# An antibody Fv against a Clostridium botulinum acetyltransferase

The starting design is an antibody Fv that sits across helices and a strand of its target, a GNAT family acetyltransferase from Clostridium botulinum. Every structure and every change in binding described here is a computed prediction, with no measurement behind it.

Target sequence: MTLAETIEFDYINTETKKLFNDFDCGHEGINNFLFQKAEEFDKLGFGVTHLAIDTNKNKIVGFYTLRNSSLLYNLNSNNTIQNFGIRGMPSVEIYMFAVDVHYHSVKYNNKYNTSDFLMLNVISNMDYVTEYSASKFLILNSVEKAINFYIRNKFLPFDKNFMKYINDDKSINIDIPHPMYRKLI

Starting design: VH: QVQLQESGPGLVKPSETLSLTCTVSGGINFFDRLSWIRQPPGKGLEWIGYIKHLGTTIYNPSLKSRVTISVDTAKNQFSLNLNSVTAADTAVYYCARGSPPRGTTKTLKWAMDVWGQGTPVTVSS VL: DIVMTQSPLSLPVTPGEPASMSCRSSQSVLKLLGRTFLDWYLQKPGQSPQLLIYLVSNRASGVSDRFSGSGSGTNFTLKISRVEAEDVGVYYCMQRDLTTITFGPGTKVDIK

Predicted starting complex, target first:
Amino acid sequence: MTLAETIEFDYINTETKKLFNDFDCGHEGINNFLFQKAEEFDKLGFGVTHLAIDTNKNKIVGFYTLRNSSLLYNLNSNNTIQNFGIRGMPSVEIYMFAVDVHYHSVKYNNKYNTSDFLMLNVISNMDYVTEYSASKFLILNSVEKAINFYIRNKFLPFDKNFMKYINDDKSINIDIPHPMYRKLI
Amino acid sequence: QVQLQESGPGLVKPSETLSLTCTVSGGINFFDRLSWIRQPPGKGLEWIGYIKHLGTTIYNPSLKSRVTISVDTAKNQFSLNLNSVTAADTAVYYCARGSPPRGTTKTLKWAMDVWGQGTPVTVSS
Amino acid sequence: DIVMTQSPLSLPVTPGEPASMSCRSSQSVLKLLGRTFLDWYLQKPGQSPQLLIYLVSNRASGVSDRFSGSGSGTNFTLKISRVEAEDVGVYYCMQRDLTTITFGPGTKVDIK
Repeated sequence: MTLAETIEFDYINTETKKLFNDFDCGHEGINNFLFQKAEEFDKLGFGVTHLAIDTNKNKIVGFYTLRNSSLLYNLNSNNTIQNFGIRGMPSVEIYMFAVDVHYHSVKYNNKYNTSDFLMLNVISNMDYVTEYSASKFLILNSVEKAINFYIRNKFLPFDKNFMKYINDDKSINIDIPHPMYRKLI
Repeated sequence: QVQLQESGPGLVKPSETLSLTCTVSGGINFFDRLSWIRQPPGKGLEWIGYIKHLGTTIYNPSLKSRVTISVDTAKNQFSLNLNSVTAADTAVYYCARGSPPRGTTKTLKWAMDVWGQGTPVTVSS
Repeated sequence: DIVMTQSPLSLPVTPGEPASMSCRSSQSVLKLLGRTFLDWYLQKPGQSPQLLIYLVSNRASGVSDRFSGSGSGTNFTLKISRVEAEDVGVYYCMQRDLTTITFGPGTKVDIK
């Protein structure tokens, strides 16, 4: 069976937690977030974790964690935001995004890498979110080596008119964060 | 409000190909499993197969050698081709959408929650 | 290949009284991550099938709380606590696994 036939999505619960110990994305801090912090993060309302599961192998393919956030603007922009005086833009943050190392070179199907498929799942969820609450941007802090992945998925780095949003989570050890955004509307 | 409508010829000659199209008003969602099901006169339901938004198919093993299901998300349509038909393929053909239950996008829980009206197809000379 | 059976095949009922029907599988219905993949559909006369119960016991949106599902493994039951005239039709159980979907033969519910 191919991954495209067997991949399904679920939340963290008693059953899906049984799969956590086999997960390895190649970054110990991100692994430990899933193992030790993600469930409580959900329960406290700090972010919702989405699990991609290979139902044939009973293995977590990857996960992503989404939360609401705000993107701050410098009003000095020429042609992006008119004179409404808006400084905070409603946004959704990809707090975590990770793929297990065993799936890094596995394709979802003939056309899509596993990581690109997971990103399509993020984008498809945003259609649902934007129906119920204003969300102008999808935003994240990237590590250096992932920048090209996000560019391929239509993210842009922040330019001089965008202000850095506040990231208060010490569990993400990003020495040099690269803030990026994608327009949702 | 999603509605499904089958279309295609109601009469097909033996040995030819049965071709049906289902139009999905409201659009084809990334999370959908788009099924074809048939019901011979006076008999029960038989699942033919389904297709996912990105084109992955799963077919009933008893029909797999004769079946092709395809999707065109730009036209909000998915289609059934059944080759080499016989009188045994005479049935009402339904399309159906399998989606996660209301209030979630988690596909592990999908179920066929919306069905078309069905279209009768007769295989006869 | 999994074979689904239903009993009784014909179930005459009296409005206001309870009704019960069963669905059996030749092997355990798939259970994955705490969920058993067994659904129930109702086909009223002259109509398309409609989802009634999913994952053994969950009522679909808009389905009366007179309907309840239960079971595990190879044996499953659908109950109607008080039959109404609108409940007439054929009730199908359905299983799905990783490779196929199989309907039972149906239980035809008619008013006596």

Numbering is sequential along each chain, and binder residues are marked heavy or light. In CDR-H3, heavy T107 and L108 pair their backbone with target F9. In CDR-H1, heavy F30 and F31 lie against the target helix bearing F117 to N125, while heavy R33 forms a salt bridge with target E8. CDR-H2 reaches target A4, E5, Y112 and F117, and the light chain covers a neighbouring surface that includes target M1, L19 and T55.

Each step mutates the template, meaning the best design so far.

## Around target D10 and the flanking loops

What happens with light R35M, which replaces an arginine salt-bridged to target D10? The mutation is predicted to boost binding, and it enters the template. The methionine only grazes target D10, which now pairs with heavy K106. The light-chain charge may be dispensable because the heavy chain can offer this acid another partner.

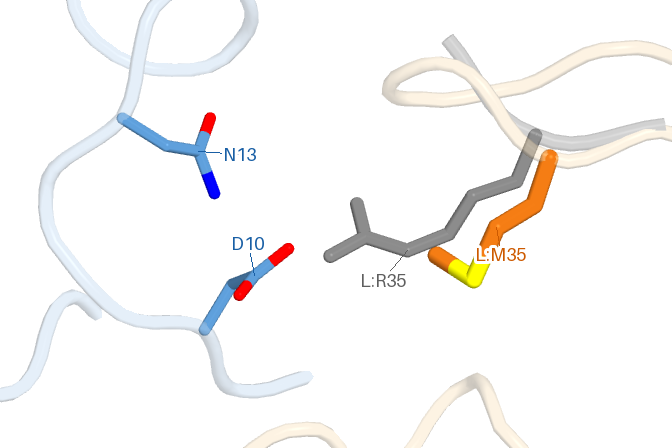
Light R35M beside target D10 and N13, with the old side chain gray, the new one orange and target residues blue. Throughout, dashed lines are the polar contacts of just the one model drawn; the text goes by what most predictions agree on, which may be fewer bonds.

How does heavy L54N + light L98R + light T99G fare? In the template, heavy L54 rests on target Y112 and F117, light L98 on target M1, T55 and N56, and light T99 on target M1. The variant underperforms badly in silico and is set aside. It has no reliable predicted pose. Losing nonpolar contact in separate patches is a plausible cause, though no single mutation can be blamed.

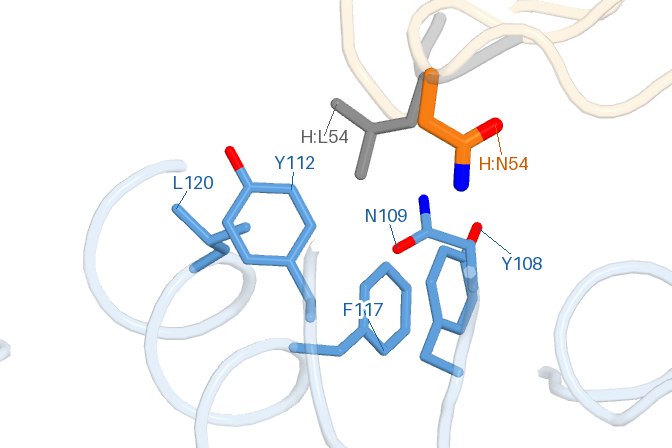
Heavy L54N, overlaid on the template's pose, near target Y108, Y112, F117 and L120.

What about heavy I28Y + R102P + K106A? Heavy I28 has no lasting contact, heavy R102 meets target Y128 and pairs with target E131, and heavy K106 lies against target D10 and Y11, salt-bridging the former. The modelled interaction gets stronger, so all three mutations are carried forward.

Heavy Y28 and P102 make no persistent contact, while heavy A106 still touches target D10 and Y11. Heavy N29 gains a hydrogen bond to target Y128 and heavy F31 gains packing against target S124 and N125, although heavy T105 gives up contacts with target Y11 and H50. Perhaps a better-seated CDR-H1 outweighs the lost salt bridges, but the credit cannot be divided among the mutations.

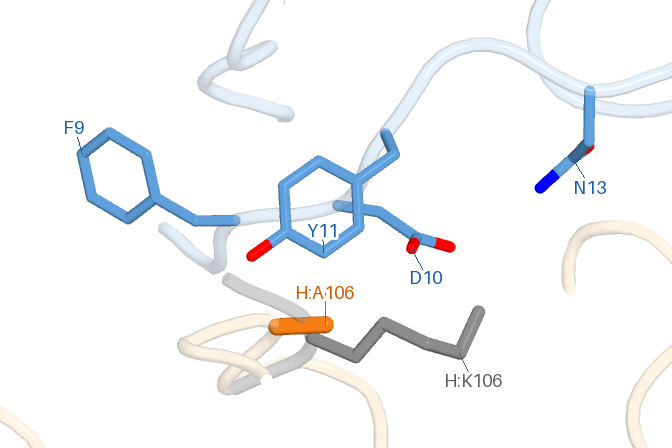
Heavy K106A with target F9, D10, Y11 and N13.

## The helix under CDR-H1 and CDR-H3

Heavy F30 nestles among target F117, L120, N121 and S124, so what does heavy F30L do? It comes out far behind in the prediction, and the phenylalanine stays. Leucine retains only target S124, while heavy F31 shifts from target N125 and Y128 toward F117 and N121. Heavy K52 also loses its hydrogen bond to the backbone of target E5. Hydrophobicity alone seems insufficient here, and the site probably needs the reach and flat face of the ring.

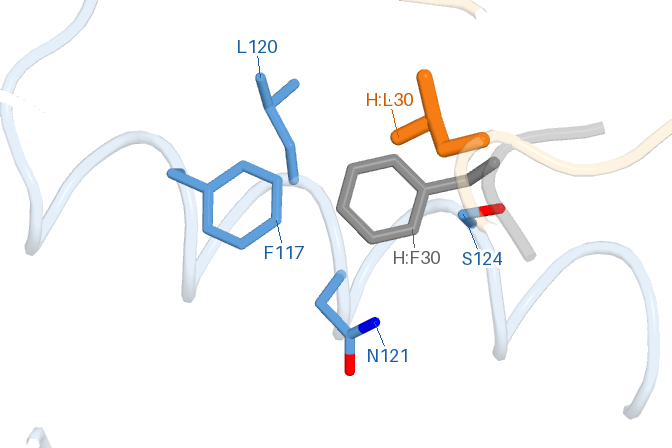
Heavy F30L with target F117, L120, N121 and S124.

And heavy F31Y, which adds a hydroxyl to the ring lying on target S124, N125 and Y128? This is a much poorer predicted binder, and the template stands. The tyrosine still touches target S124 and Y128 and hydrogen-bonds to the backbone of target N121 and N125. Heavy L54 gains target L120, but heavy T105 loses its hydrogen bond to target N125. These contacts do not readily explain so large a drop, though burying a hydroxyl may cost more than its new bonds repay.

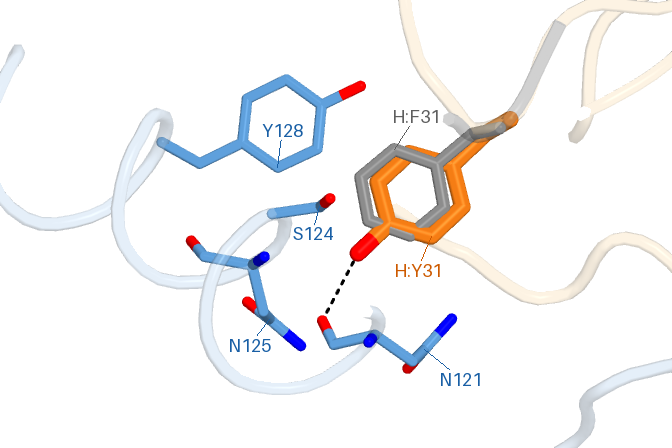
Heavy F31Y with target N121, S124, N125 and Y128.

Which way does heavy T105V + heavy K109D + light D97T go? Heavy T105 hydrogen-bonds to target Y11 and N125 and leans on target N125 and Y128. Heavy K109 now forms a salt bridge with target D10, and light D97 has no stable contact. The combination is predicted to diminish binding sharply and is dropped. No trustworthy pose emerges. Repulsion between the new aspartate and target D10 is a natural suspect, but this step alone cannot separate the mutations.

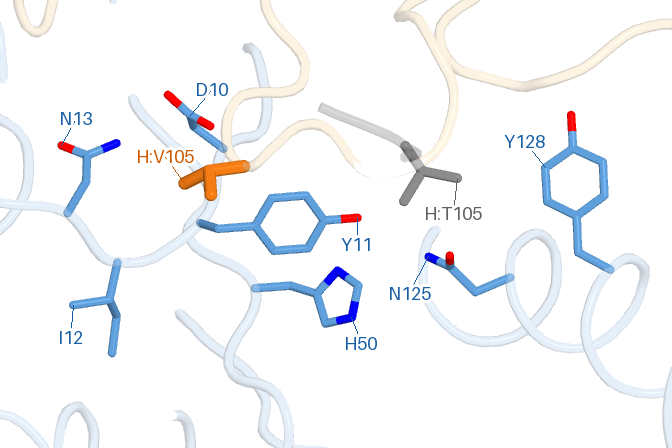
Heavy T105V, placed on the template's pose, near target Y11, H50, N125 and Y128.

What follows from heavy F30R, in place of the ring that contacts target F117, L120, N121 and S124? The modelled interaction gets far weaker, so the template is unchanged. The complex cannot be placed with confidence. Arginine is long, but its charge probably suits target F117 and L120 poorly. Together with the leucine result, this suggests a need for a large, uncharged aromatic surface.

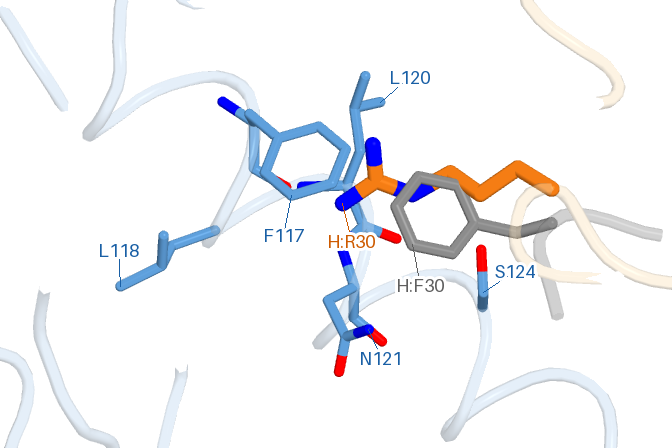
Heavy F30R, superimposed on the template's pose, with target F117, L120, N121 and S124.

## The target's N-terminal segment and adjacent helices

How does the prediction respond to heavy T56V + I58N + A106S? Heavy T56 touches target A4 and E5, heavy I58 touches target E5, and heavy A106 touches target D10 and Y11. The variant underperforms in silico and is not kept.

Heavy V56 preserves the old contacts, heavy N58 hardly reaches target E5, and heavy S106 hydrogen-bonds to target D10 and the backbone of target F9. Heavy H53 also gains target F117. However, heavy L108 loses its backbone bond to target F9, heavy K109 its salt bridge to target D10, and heavy T104 its contact with target Y11. The new bonds may be displacing more useful ones, though thinner packing on target E5 could also contribute.

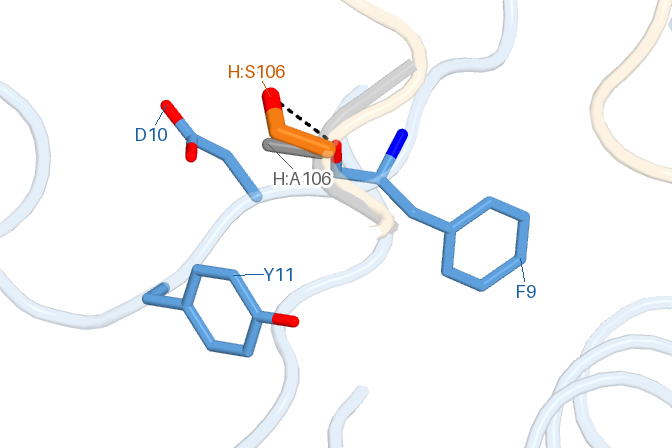
Heavy A106S with target F9, D10 and Y11.

Where does heavy F31S + T104Y + T105A land? Heavy F31 covers target S124, N125 and Y128, heavy T104 meets target Y11, and heavy T105 spans target Y11, N125 and Y128. It comes out well behind the template in the prediction and is discarded. Without a dependable pose, one can only suggest that the smaller side chains leave the helix uncovered, or that the tyrosine crowds target Y11.

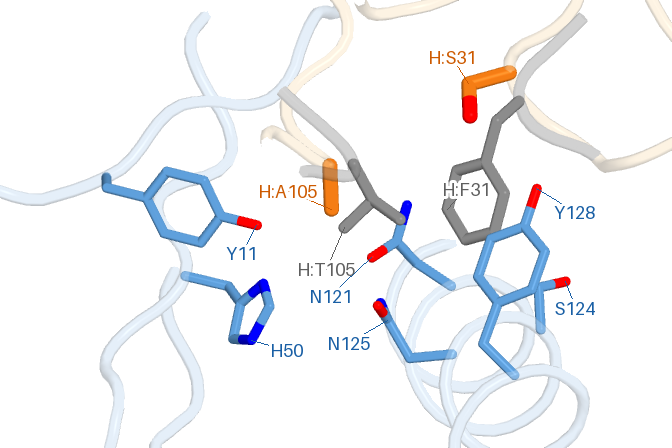
Heavy T105A and F31S, overlaid on the template's pose, with target Y11, S124, N125 and Y128.

What comes of heavy F31D + heavy R33M + light L33M? These replace the ring on target S124, N125 and Y128, the arginine paired with target E8, and the leucine tucked among target E15, T16, L19 and I53. Predicted binding is greatly diminished, and the template holds. The pose is uncertain. Losing a ring and a salt bridge from CDR-H1 could explain the drop, while the effect of light M33 remains unknown.

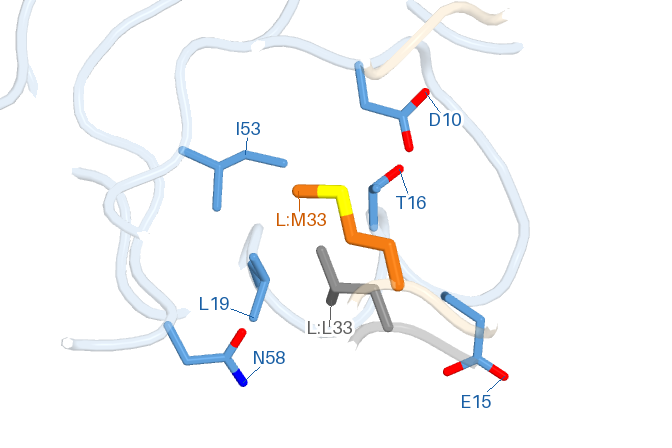
Light L33M, placed on the template's pose, with target E15, T16, L19 and I53.

What of heavy T105V + heavy K109R + light D97T? As before, heavy T105 contacts target Y11, N125 and Y128, heavy K109 pairs with target D10, and light D97 has no regular target partner. This variant outperforms the template in silico and takes its place.

Heavy V105 keeps the backbone hydrogen bond to target Y11 and the packing against target N125 and Y128, without threonine's hydroxyl bonds. Heavy R109 forms a salt bridge with target D10, and light T97 still has no steady contact. The earlier aspartate variant differs only at heavy 109, so that position accounts for the gulf between the two, most likely through charge. Which mutation supplies the gain over the lysine-bearing template is unresolved.

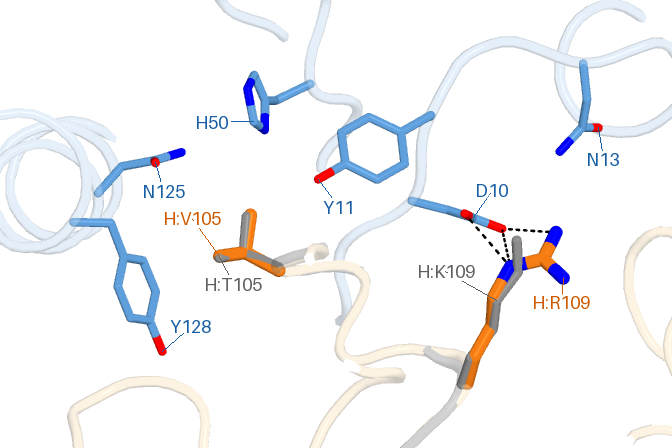
Heavy T105V and K109R with target D10, Y11, N125 and Y128.

How does heavy F31N + T57H + I58R compare? Heavy F31 sits on target S124, N125 and Y128, heavy T57 just brushes target E5, and heavy I58 presses against that same glutamate. The result is a far poorer predicted binder and is left behind. No clear pose is available. The drop fits a need for phenylalanine at heavy 31, but the CDR-H2 mutations may share responsibility.

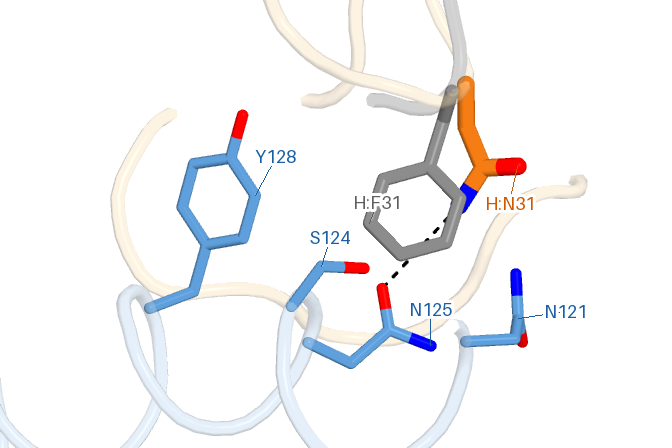
Heavy F31N with target N121, S124, N125 and Y128.

## The light-chain side

What does light L98V do, shortening a side chain that touches target M1, T55 and N56? Predicted binding stays about level, and the template keeps its leucine. Valine holds on to target M1 and exchanges target T55 and N56 for T6, which may be a roughly even trade.

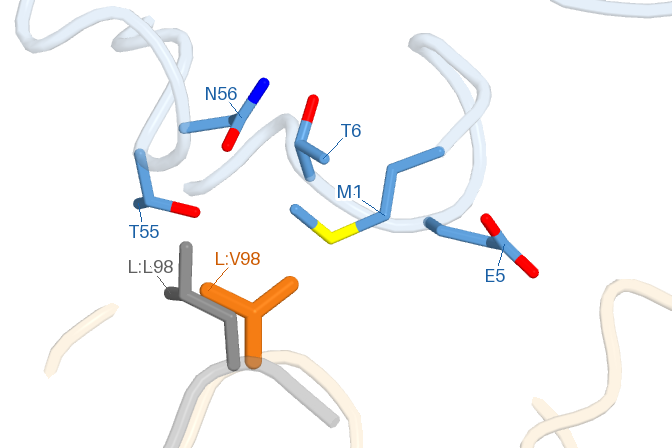
Light L98V with target M1, T6, T55 and N56.

And heavy I58Y + heavy L108K + light L33K? Heavy I58 contacts target E5, heavy L108 lies over target E8 and D10 with its backbone bonded to target F9, and light L33 sits among target E15, T16, L19 and I53. The modelled interaction gets much weaker, and the mutations are not retained. No convincing pose results. Despite the acids nearby, lysines may be costly to bury where leucines fit, though the tyrosine cannot be ruled out as a cause.

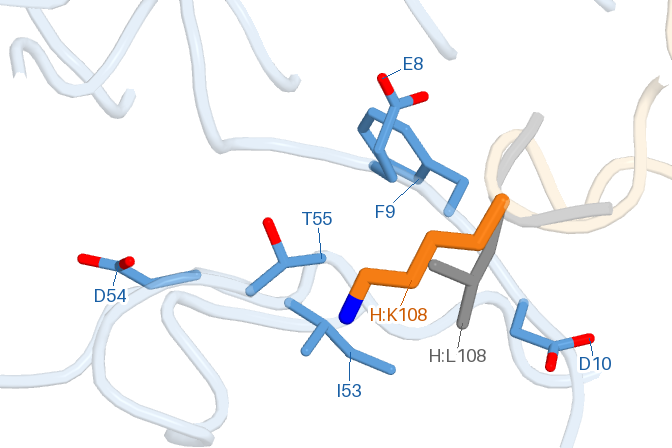
Heavy L108K, superimposed on the template's pose, with target E8, F9, D10 and I53.

## The whole interface

The best design carries heavy I28Y + R102P + T105V + K106A + K109R and light R35M + D97T. It is a far better predicted binder than the starting design, and its interface is modelled with confidence.

Final design: VH: QVQLQESGPGLVKPSETLSLTCTVSGGYNFFDRLSWIRQPPGKGLEWIGYIKHLGTTIYNPSLKSRVTISVDTAKNQFSLNLNSVTAADTAVYYCARGSPPPGTVATLRWAMDVWGQGTPVTVSS VL: DIVMTQSPLSLPVTPGEPASMSCRSSQSVLKLLGMTFLDWYLQKPGQSPQLLIYLVSNRASGVSDRFSGSGSGTNFTLKISRVEAEDVGVYYCMQRTLTTITFGPGTKVDIK

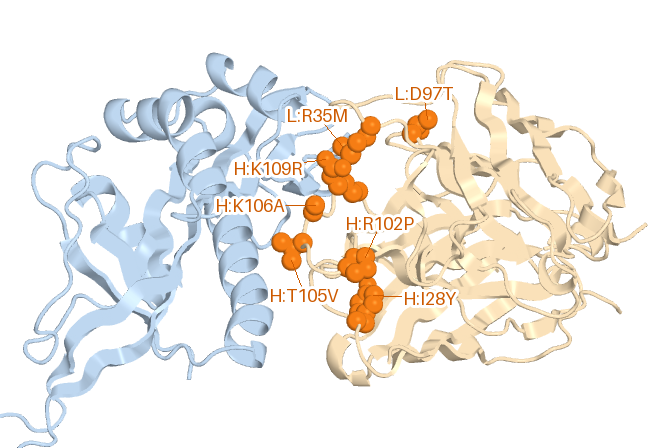
The final complex, with the target pale blue, the binder pale orange and side chains that differ from the start as orange spheres.

So what does this target want from a binder? On the helix from target F117 to Y128, the predictions favor phenylalanine at both heavy 30 and 31, with valine accepted nearby at heavy 105. Along the strand, they favor backbone pairing of heavy T107 and L108 with target F9, flanked by positive charges: heavy R33 and K52 for target E8, and heavy R109 for target D10. Some salt bridges are expendable, as those of light R35 and heavy R102 and K106 disappear in improved designs.

The favored designs also retain nonpolar side chains at heavy 54, 58 and 108 and light 33, although that evidence comes only from combined mutations. Light 98 accepts leucine or valine. The predictions argue against replacing either CDR-H1 phenylalanine, even conservatively, and against facing target D10 with an acid at heavy 109. More tentatively, they disfavor putting charges where leucines pack, or gaining side-chain hydrogen bonds at the expense of the backbone pairing.